User: The target is a bacterial SUI1 domain-containing protein.

Target sequence: MSDRPVYSTDPDWGKPGTPRQPEPVRLCFARGAKGSGVTRMERLVMHPTHKDRMLSALKKHLGCGGTLKDGSFEFQGDHRDKLEKYLLGQGYKVRRVGG

Starting nanobody, numbered sequentially along the chain: QVQLVESGGGLVQPGGSLRLSCVASGFTFSFFSIQWMGWFRQAPGKEREGLSRISLFFNGFTSYSDSVKGRFTISRDNAKNTVYLQMNSLKPEDTAVYYCARFELDLDTDTEYDYWGQGTQVTVSS

Computed backbone of the complex, before any changes:
């Protein structure tokens, strides 16, 4: 077996009651009017506190603006490749949608 | 200094159970790094075999090899920096040295790191 794991550490994870991830995380890119656009990351099931931390970390890492609205992430620019690699590495299934 | 220390090995009869523990120390959390821990085993004269892994991310996702699925369960206790392998319905072919491993991928540098414990012997015999 050549299964190399992908990793993160959070001492609070694993507590009972967190919903499983029933569907793939959706990634899409919505092109803006001036050749700009936003990458949306949707359907990630995660405690809201963890989503806030994830937003802050990803904004810093991607070097872009971003927001969390109604449980979905939005990042300025096309970051689908990097976000997909990150999500797959964290064990999620990912579906690119749109375009 | 980073360290992984396994414990809980020993001699057990077929059909029995053991719980292995792996205590991690000296590692730092990095939200953007990919970090997993897993259990491997190596019997004499055989290649090292991956058994199970658990994500250290919030989701705690797990995976298992077909050889142990349904019999072994990986879990973690983040407050104790510990990962466990519960082994049930043990068979003589499960006899091996069991290793805890930790894998990290730094997404900024695309650099992979792996860390291994010293191993703990599990012997399943009448």
């Amino acid at each position: 077996m050549s299964d190399r794991p992908v990793y993160s550490t959070d001492p609070d994870w694993g507590k009972p009651g967190t919903p499983r991830q029933p569907e793939p995380v959706r990634l899409c890119f919505a092109r803006g009017a001036k050749g700009s656009g936003v990458t949306r990351m949707e359907r990630l099931v995660m405690h809201p506190t963890h989503k806030d931390r994830m937003l802050s970390a990803l904004k810093k890492h991607l070097g872009c603006g971003g927001t969390l609205k109604d449980g979905s992430f939005e990042f300025q620019g096309d970051h689908r490749d990097k976000l997909e690699k990150y999500l797959l590495g964290q064990g999620y299934k990912v579906r690119r949608v749109g375009g | 200094q980073v360290q992984l220390v396994e414990s809980g090995g020993g001699l057990v009869q077929p059909g029995g159970s053991l719980r292995l523990s792996c205590v991690a120390s000296g590692f730092t959390f990095s939200f953007f790094s990919i970090q997993w821990m897993g259990w491997f085993r190596q019997a004499p004269g055989k290649e090292r075999e991956g058994l199970s892994r658990i994500s250290l991310f919030f989701n705690g996702f797990t995976s298992y090899s077909d050889s142990v699925k349904g019999r072994f369960t990986i879990s973690r206790d983040n407050a104790k920096n510990t990962v466990y392998l519960q082994m049930n319905s043990l068979k003589p072919e499960d006899t091996a040295v069991y290793y805890c491993a930790r894998f990290e991928l730094d997404l900024d540098t695309d650099t992979e790191y792996d860390y291994w414990g010293q191993g703990t012997q599990v012997t399943v015999s009448s």

Expert: Every structure and outcome here is a computed prediction, with no lab measurement behind it.

User: Is the design with the binder replacements F31E and F61R a stronger binder?

Expert: No, it's predicted to be weaker, so the starting design stays. Binder F31, in CDR1, lies against target R53, M54 and A57, while F61, in CDR2, meets target Q21, G91 and Y92. The variant has no reliable placement. Charged side chains may suit these patches poorly, but neither replacement can be blamed alone.

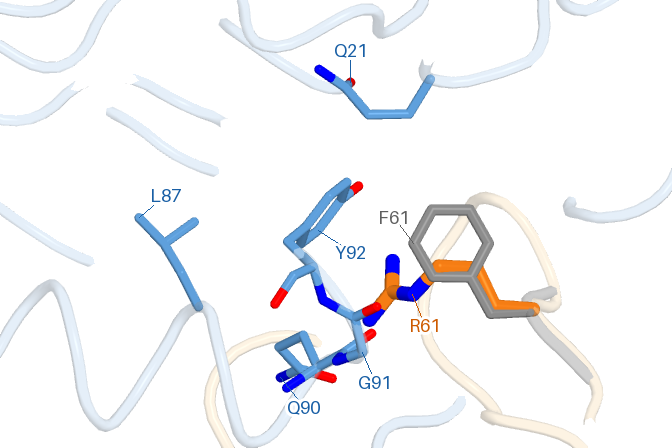
F61R laid onto the earlier pose, with the old side chain gray, the new one orange, and target residues including Q21, G91 and Y92 blue. Each close-up shows one of several predicted models, with close polar atoms joined by dashes; the description keeps to bonds found in a majority of the models.

User: Will F32W let the binder engage the target more strongly?

Expert: Yes, more strongly in the prediction, making this the best design so far. In CDR1, F32 touches target L58 and H61. Tryptophan keeps both and, as the binder shifts, also reaches L62, K82 and Y86. Its larger ring probably fills the space between these helical residues better.

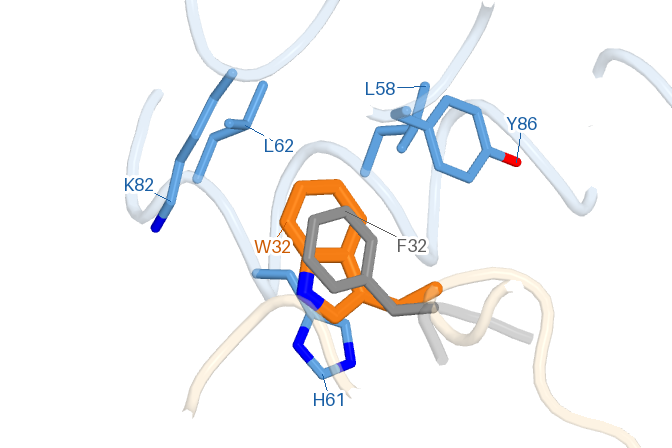
F32W among target L58, H61, L62, K82 and Y86.

User: What do F31L, W32F and N59S do to binding?

Expert: They weaken predicted binding and are dropped. L31 loses target M54, and F32 gives up target L62 and K82. In CDR2, N59 rests against target Y92 and hydrogen-bonds to the Q90 backbone, whereas S59 makes a backbone hydrogen bond with target R20. Any of these changes could contribute.

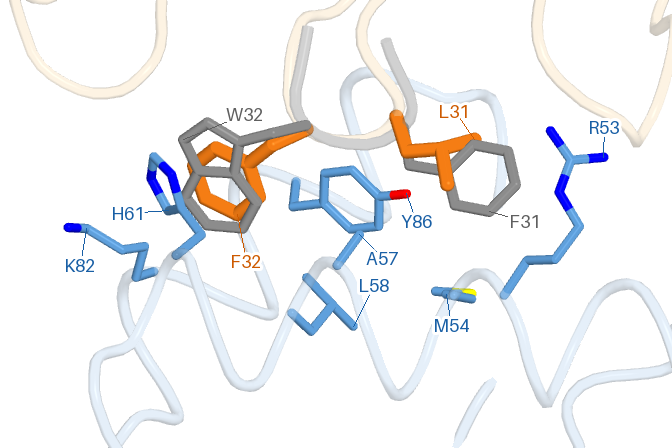
F31L and W32F with target R53, M54, A57, L58, H61, K82 and Y86.

User: Is the design with F58T and L105Y a stronger binder?

Expert: Yes, it's predicted to be stronger, and both replacements join W32 in the best design so far. In CDR2, T58 touches target H50 as phenylalanine does. In CDR3, L105 only grazes target K85, while tyrosine lies against it and adds a hydrogen bond. The binder shifts, so W32 hydrogen-bonds to target H61 and F31 trades target A57 for H50. The K85 interaction is a plausible cause, though neither replacement is tested alone.

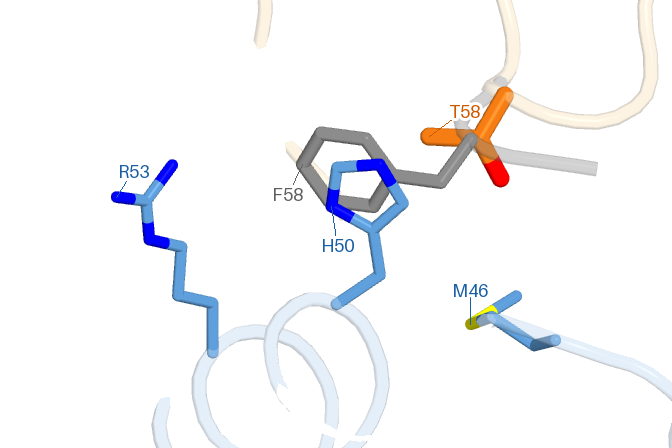
F58T near target M46, H50 and R53.

User: Will F61I let the binder engage the target more strongly?

Expert: No, about as strongly in the prediction, so F61 stays. Isoleucine keeps target G91 but loses Y92, and the shifted binder lacks the hydrogen bond from W32 to target H61. A branched hydrophobic side chain seems an adequate substitute for the ring.

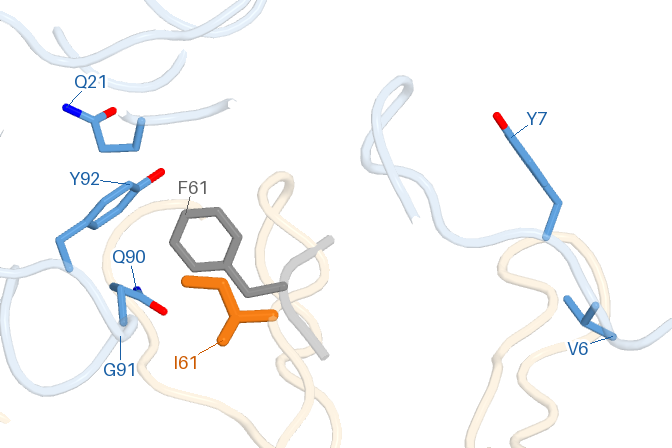
F61I with target Y7, Q21, G91 and Y92.

User: What does F57G do to binding?

Expert: It greatly weakens predicted binding and is discarded. F57, in CDR2, nestles among target M46, M54, Q90 and Y92, where methionines and a tyrosine make good partners for a nonpolar ring. Glycine only brushes Q90, the binder moves, and N59 loses its hydrogen bond to the target Q90 backbone. Removing the ring probably removes an anchor.

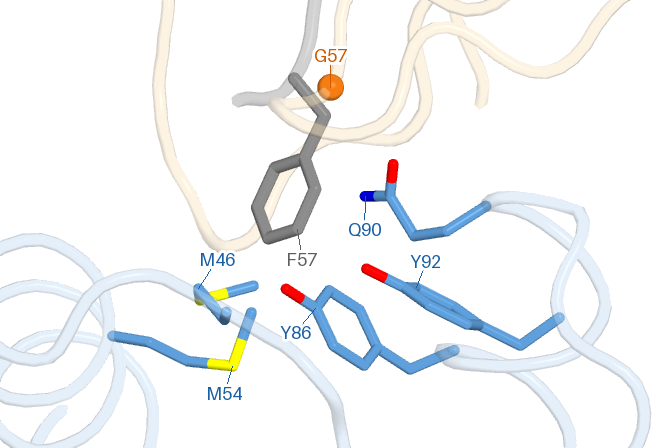
F57G among target M46, M54, Y86, Q90 and Y92.

User: Is the design with F57I, N59V and T62N a stronger binder?

Expert: No, it's predicted to be far weaker, and none of these CDR2 replacements is kept. Isoleucine lacks the ring of F57, and valine cannot make the side-chain hydrogen bonds that N59 offers to target Y92 and the Q90 backbone. T62 has no consistent contact to lose. The variant's position is too uncertain to describe new contacts.

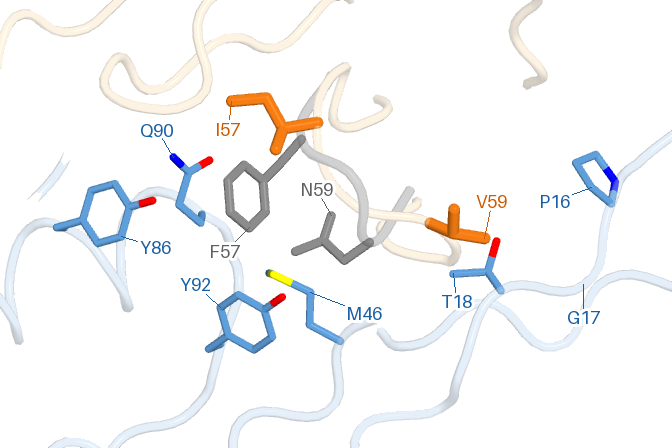
F57I and N59V laid onto the earlier pose, near target M46, Y86, Q90 and Y92.

User: Will S55G, F57S and F103M let the binder engage the target more strongly?

Expert: No, far less strongly in the prediction, so all three are dropped. S55 in CDR2 only skims target Q90, as F103 in CDR3 does target M1. No dependable complex emerges for the variant. Small, polar serine at 57 is the likeliest cause, given F57G, but the other replacements may contribute.

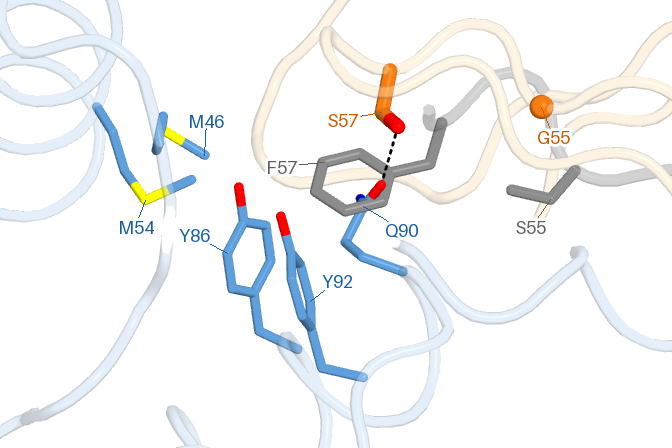
F57S and S55G with target M46, M54, Y86, Q90 and Y92.

User: What does F31L alone do to binding?

Expert: It weakens predicted binding, so the best design so far is unchanged. Leucine keeps target R53 and the backbone hydrogen bond to Y86, but exchanges H50 and M54 for A57. As the binder shifts, W32 loses its hydrogen bond to target H61, and I34 parts from target Y86. In this setting, leucine seems to cover the helix less well than the ring.

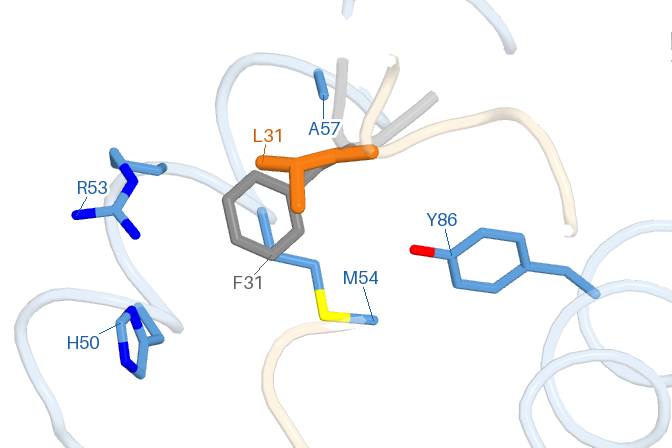
F31L beside target H50, R53, M54, A57 and Y86.

User: Is the design with I34Q, F57Y and D108L a stronger binder?

Expert: No, it's expected to be much weaker and is set aside. Glutamine brings polarity where I34, in CDR1, lies against target Y86, G89 and Q90. Tyrosine adds a hydroxyl to the ring near target M46 and M54. Leucine cannot reproduce the hydrogen bond from D108, in CDR3, to target H61. Each could be costly, but there is no trustworthy bound structure to inspect.

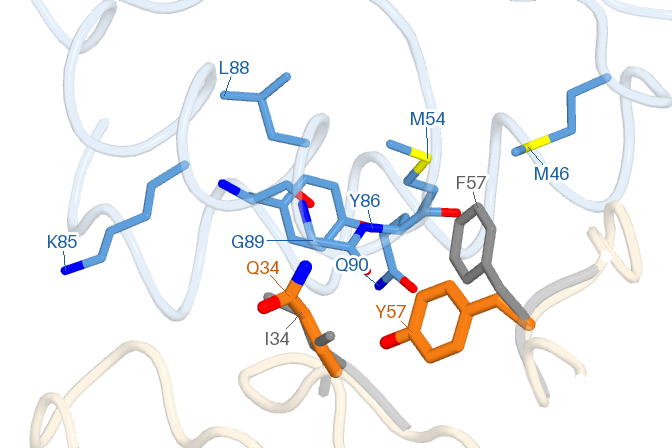
I34Q and F57Y laid onto the earlier pose, with target M46, M54, Y86, G89 and Q90.

User: Will F57M let the binder engage the target more strongly?

Expert: No, far less strongly by prediction, so F57 stays. Methionine retains target Q90 but loses M46, M54 and Y92. The binder moves, separating I34 from target Q90 and breaking the W32 hydrogen bond to target H61. Being hydrophobic is apparently not enough here: the flat, rigid shape of phenylalanine probably matters too.

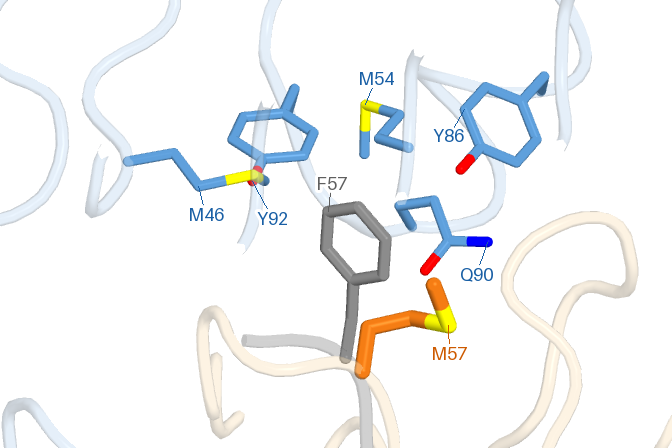
F57M among target M46, M54, Y86, Q90 and Y92.

User: What does T62L do to binding?

Expert: Nothing notable; predicted binding holds steady, and T62 is retained. Threonine has no stable partner, and leucine only brushes target Y7 and S8 as the binder shifts. This position seems too peripheral for the extra hydrophobic surface to help.

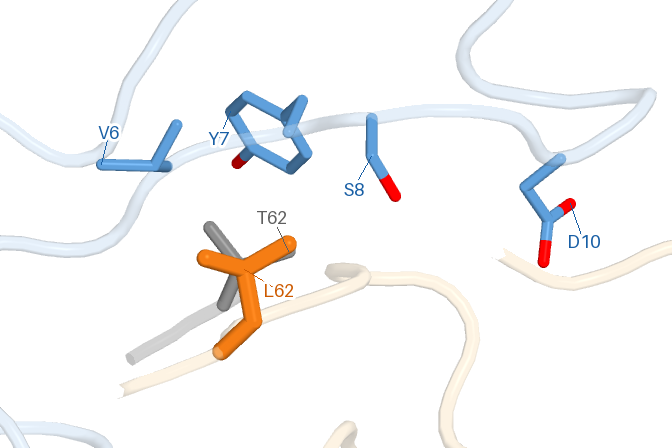
T62L near target V6, Y7, S8 and D10.

User: Is the design with W32I and W36L a stronger binder?

Expert: No, it's predicted to be far weaker, so both CDR1 tryptophans stay. I32 touches target A57 and H61, losing L58, L62, K82, Y86 and the H61 hydrogen bond. W36 lies on target Q90 and G91 and hydrogen-bonds to the G89 backbone, whereas L36 meets only target Y7. Binder L107 also leaves target K85 as the complex rearranges. The smaller side chains lack tryptophan's breadth and its ring NH, which may explain the loss, though their shares can't be separated.

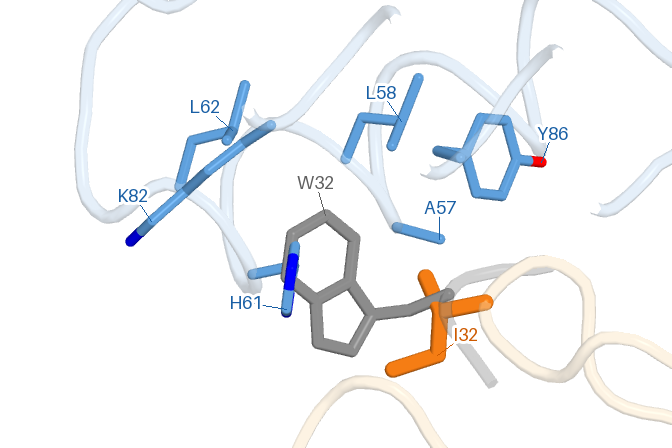
W32I with target A57, L58, H61, L62, K82 and Y86.

User: Will F61G let the binder engage the target more strongly?

Expert: No, less strongly in the prediction, and it is not kept. Glycine loses target G91 and Y92 and only grazes P16 and G17. In the new orientation, binder R53 hydrogen-bonds to the target G14 backbone and D108 forms a salt bridge with target K82, but binder W32, I34 and W36 all lose interactions. Since isoleucine is tolerated, position 61 seems to need hydrophobic bulk more than a ring.

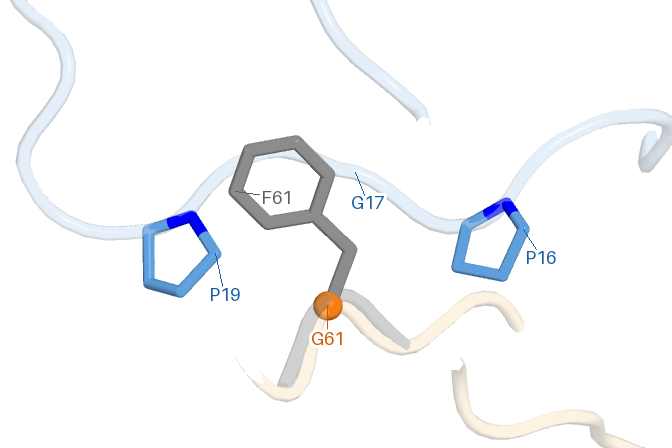
F61G with the old binder laid onto the new pose, near target P16, G17 and P19.

User: What do W32H and I34Q do to binding?

Expert: They greatly weaken predicted binding, and neither is kept. W32 spans target L58, H61, L62, K82 and Y86 and hydrogen-bonds to H61, while I34 rests on target Y86, G89 and Q90. The variant cannot be placed with confidence. Histidine is smaller than tryptophan and both new side chains are more polar, so lost hydrophobic packing is a likely cause, at either position or both.

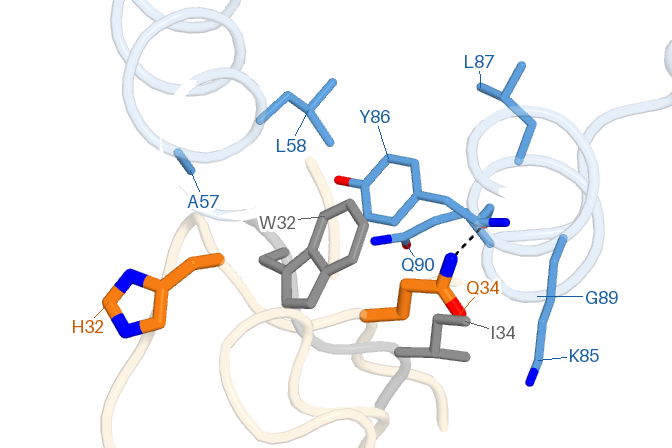
I34Q and W32H with target A57, L58, Y86, G89 and Q90.

User: Is the design with F31L, S33T and T58P a stronger binder?

Expert: Yes, it's predicted to be stronger, and all three enter the best design so far. L31 keeps target R53 and the backbone hydrogen bond to Y86 but loses H50 and M54. In CDR1, S33 has a backbone hydrogen bond with target Q90, which T33 merely skims. P58 touches target H50 as threonine does, and binder I34 loses target Y86. These contacts don't explain the gain. Proline might stiffen CDR2 helpfully, but that is untested. Because F31L alone is unfavorable, the benefit presumably depends on one or both of its companions.

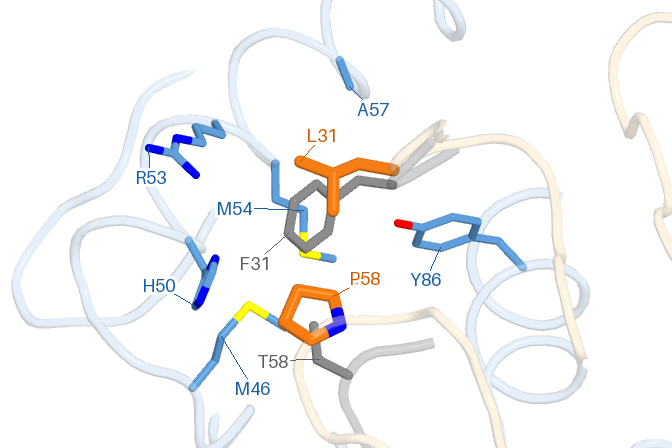
F31L and T58P with target M46, H50, R53, M54, A57 and Y86.

User: Which design is best overall?

Expert: That last one, which is predicted to bind far more strongly than the starting nanobody. It differs from the start by F31L, F32W, S33T, F58P and L105Y.

Final sequence: QVQLVESGGGLVQPGGSLRLSCVASGFTFSLWTIQWMGWFRQAPGKEREGLSRISLFPNGFTSYSDSVKGRFTISRDNAKNTVYLQMNSLKPEDTAVYYCARFEYDLDTDTEYDYWGQGTQVTVSS

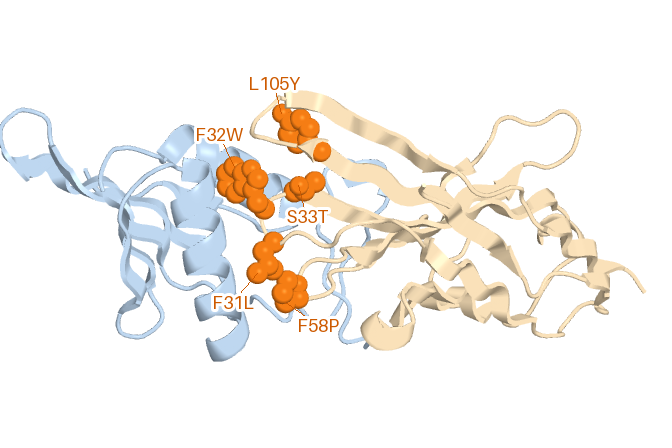
The whole final complex, with the target pale blue, the binder pale orange, and the side chains that differ from the start as orange spheres.

User: What does this target want from a binder?

Expert: The predictions favor two aromatic anchors: phenylalanine at binder position 57, among target M46, M54, Y86, Q90 and Y92, and tryptophan at 32, against target L58, H61, K82 and Y86. They also favor hydrophobic bulk at 61, near target G91, where phenylalanine and isoleucine both serve.

Other binder residues look useful, though none is tested alone. I34 and W36 cover target G89 to G91, N59 hydrogen-bonds to target Y92, and D108 to target H61. Target K85 gets a hydrogen bond from Y105, packing from L107 and a salt bridge from D110. Position 58 needs no aromatic ring, 62 accepts threonine or leucine, and leucine at 31 is favored only alongside T33 and P58.

The predictions argue against replacing F57, even with methionine, and against stripping the side chain from 61. From combined replacements, they also caution against shrinking W32 or W36, making 34 polar, or putting charges at 31 and 61.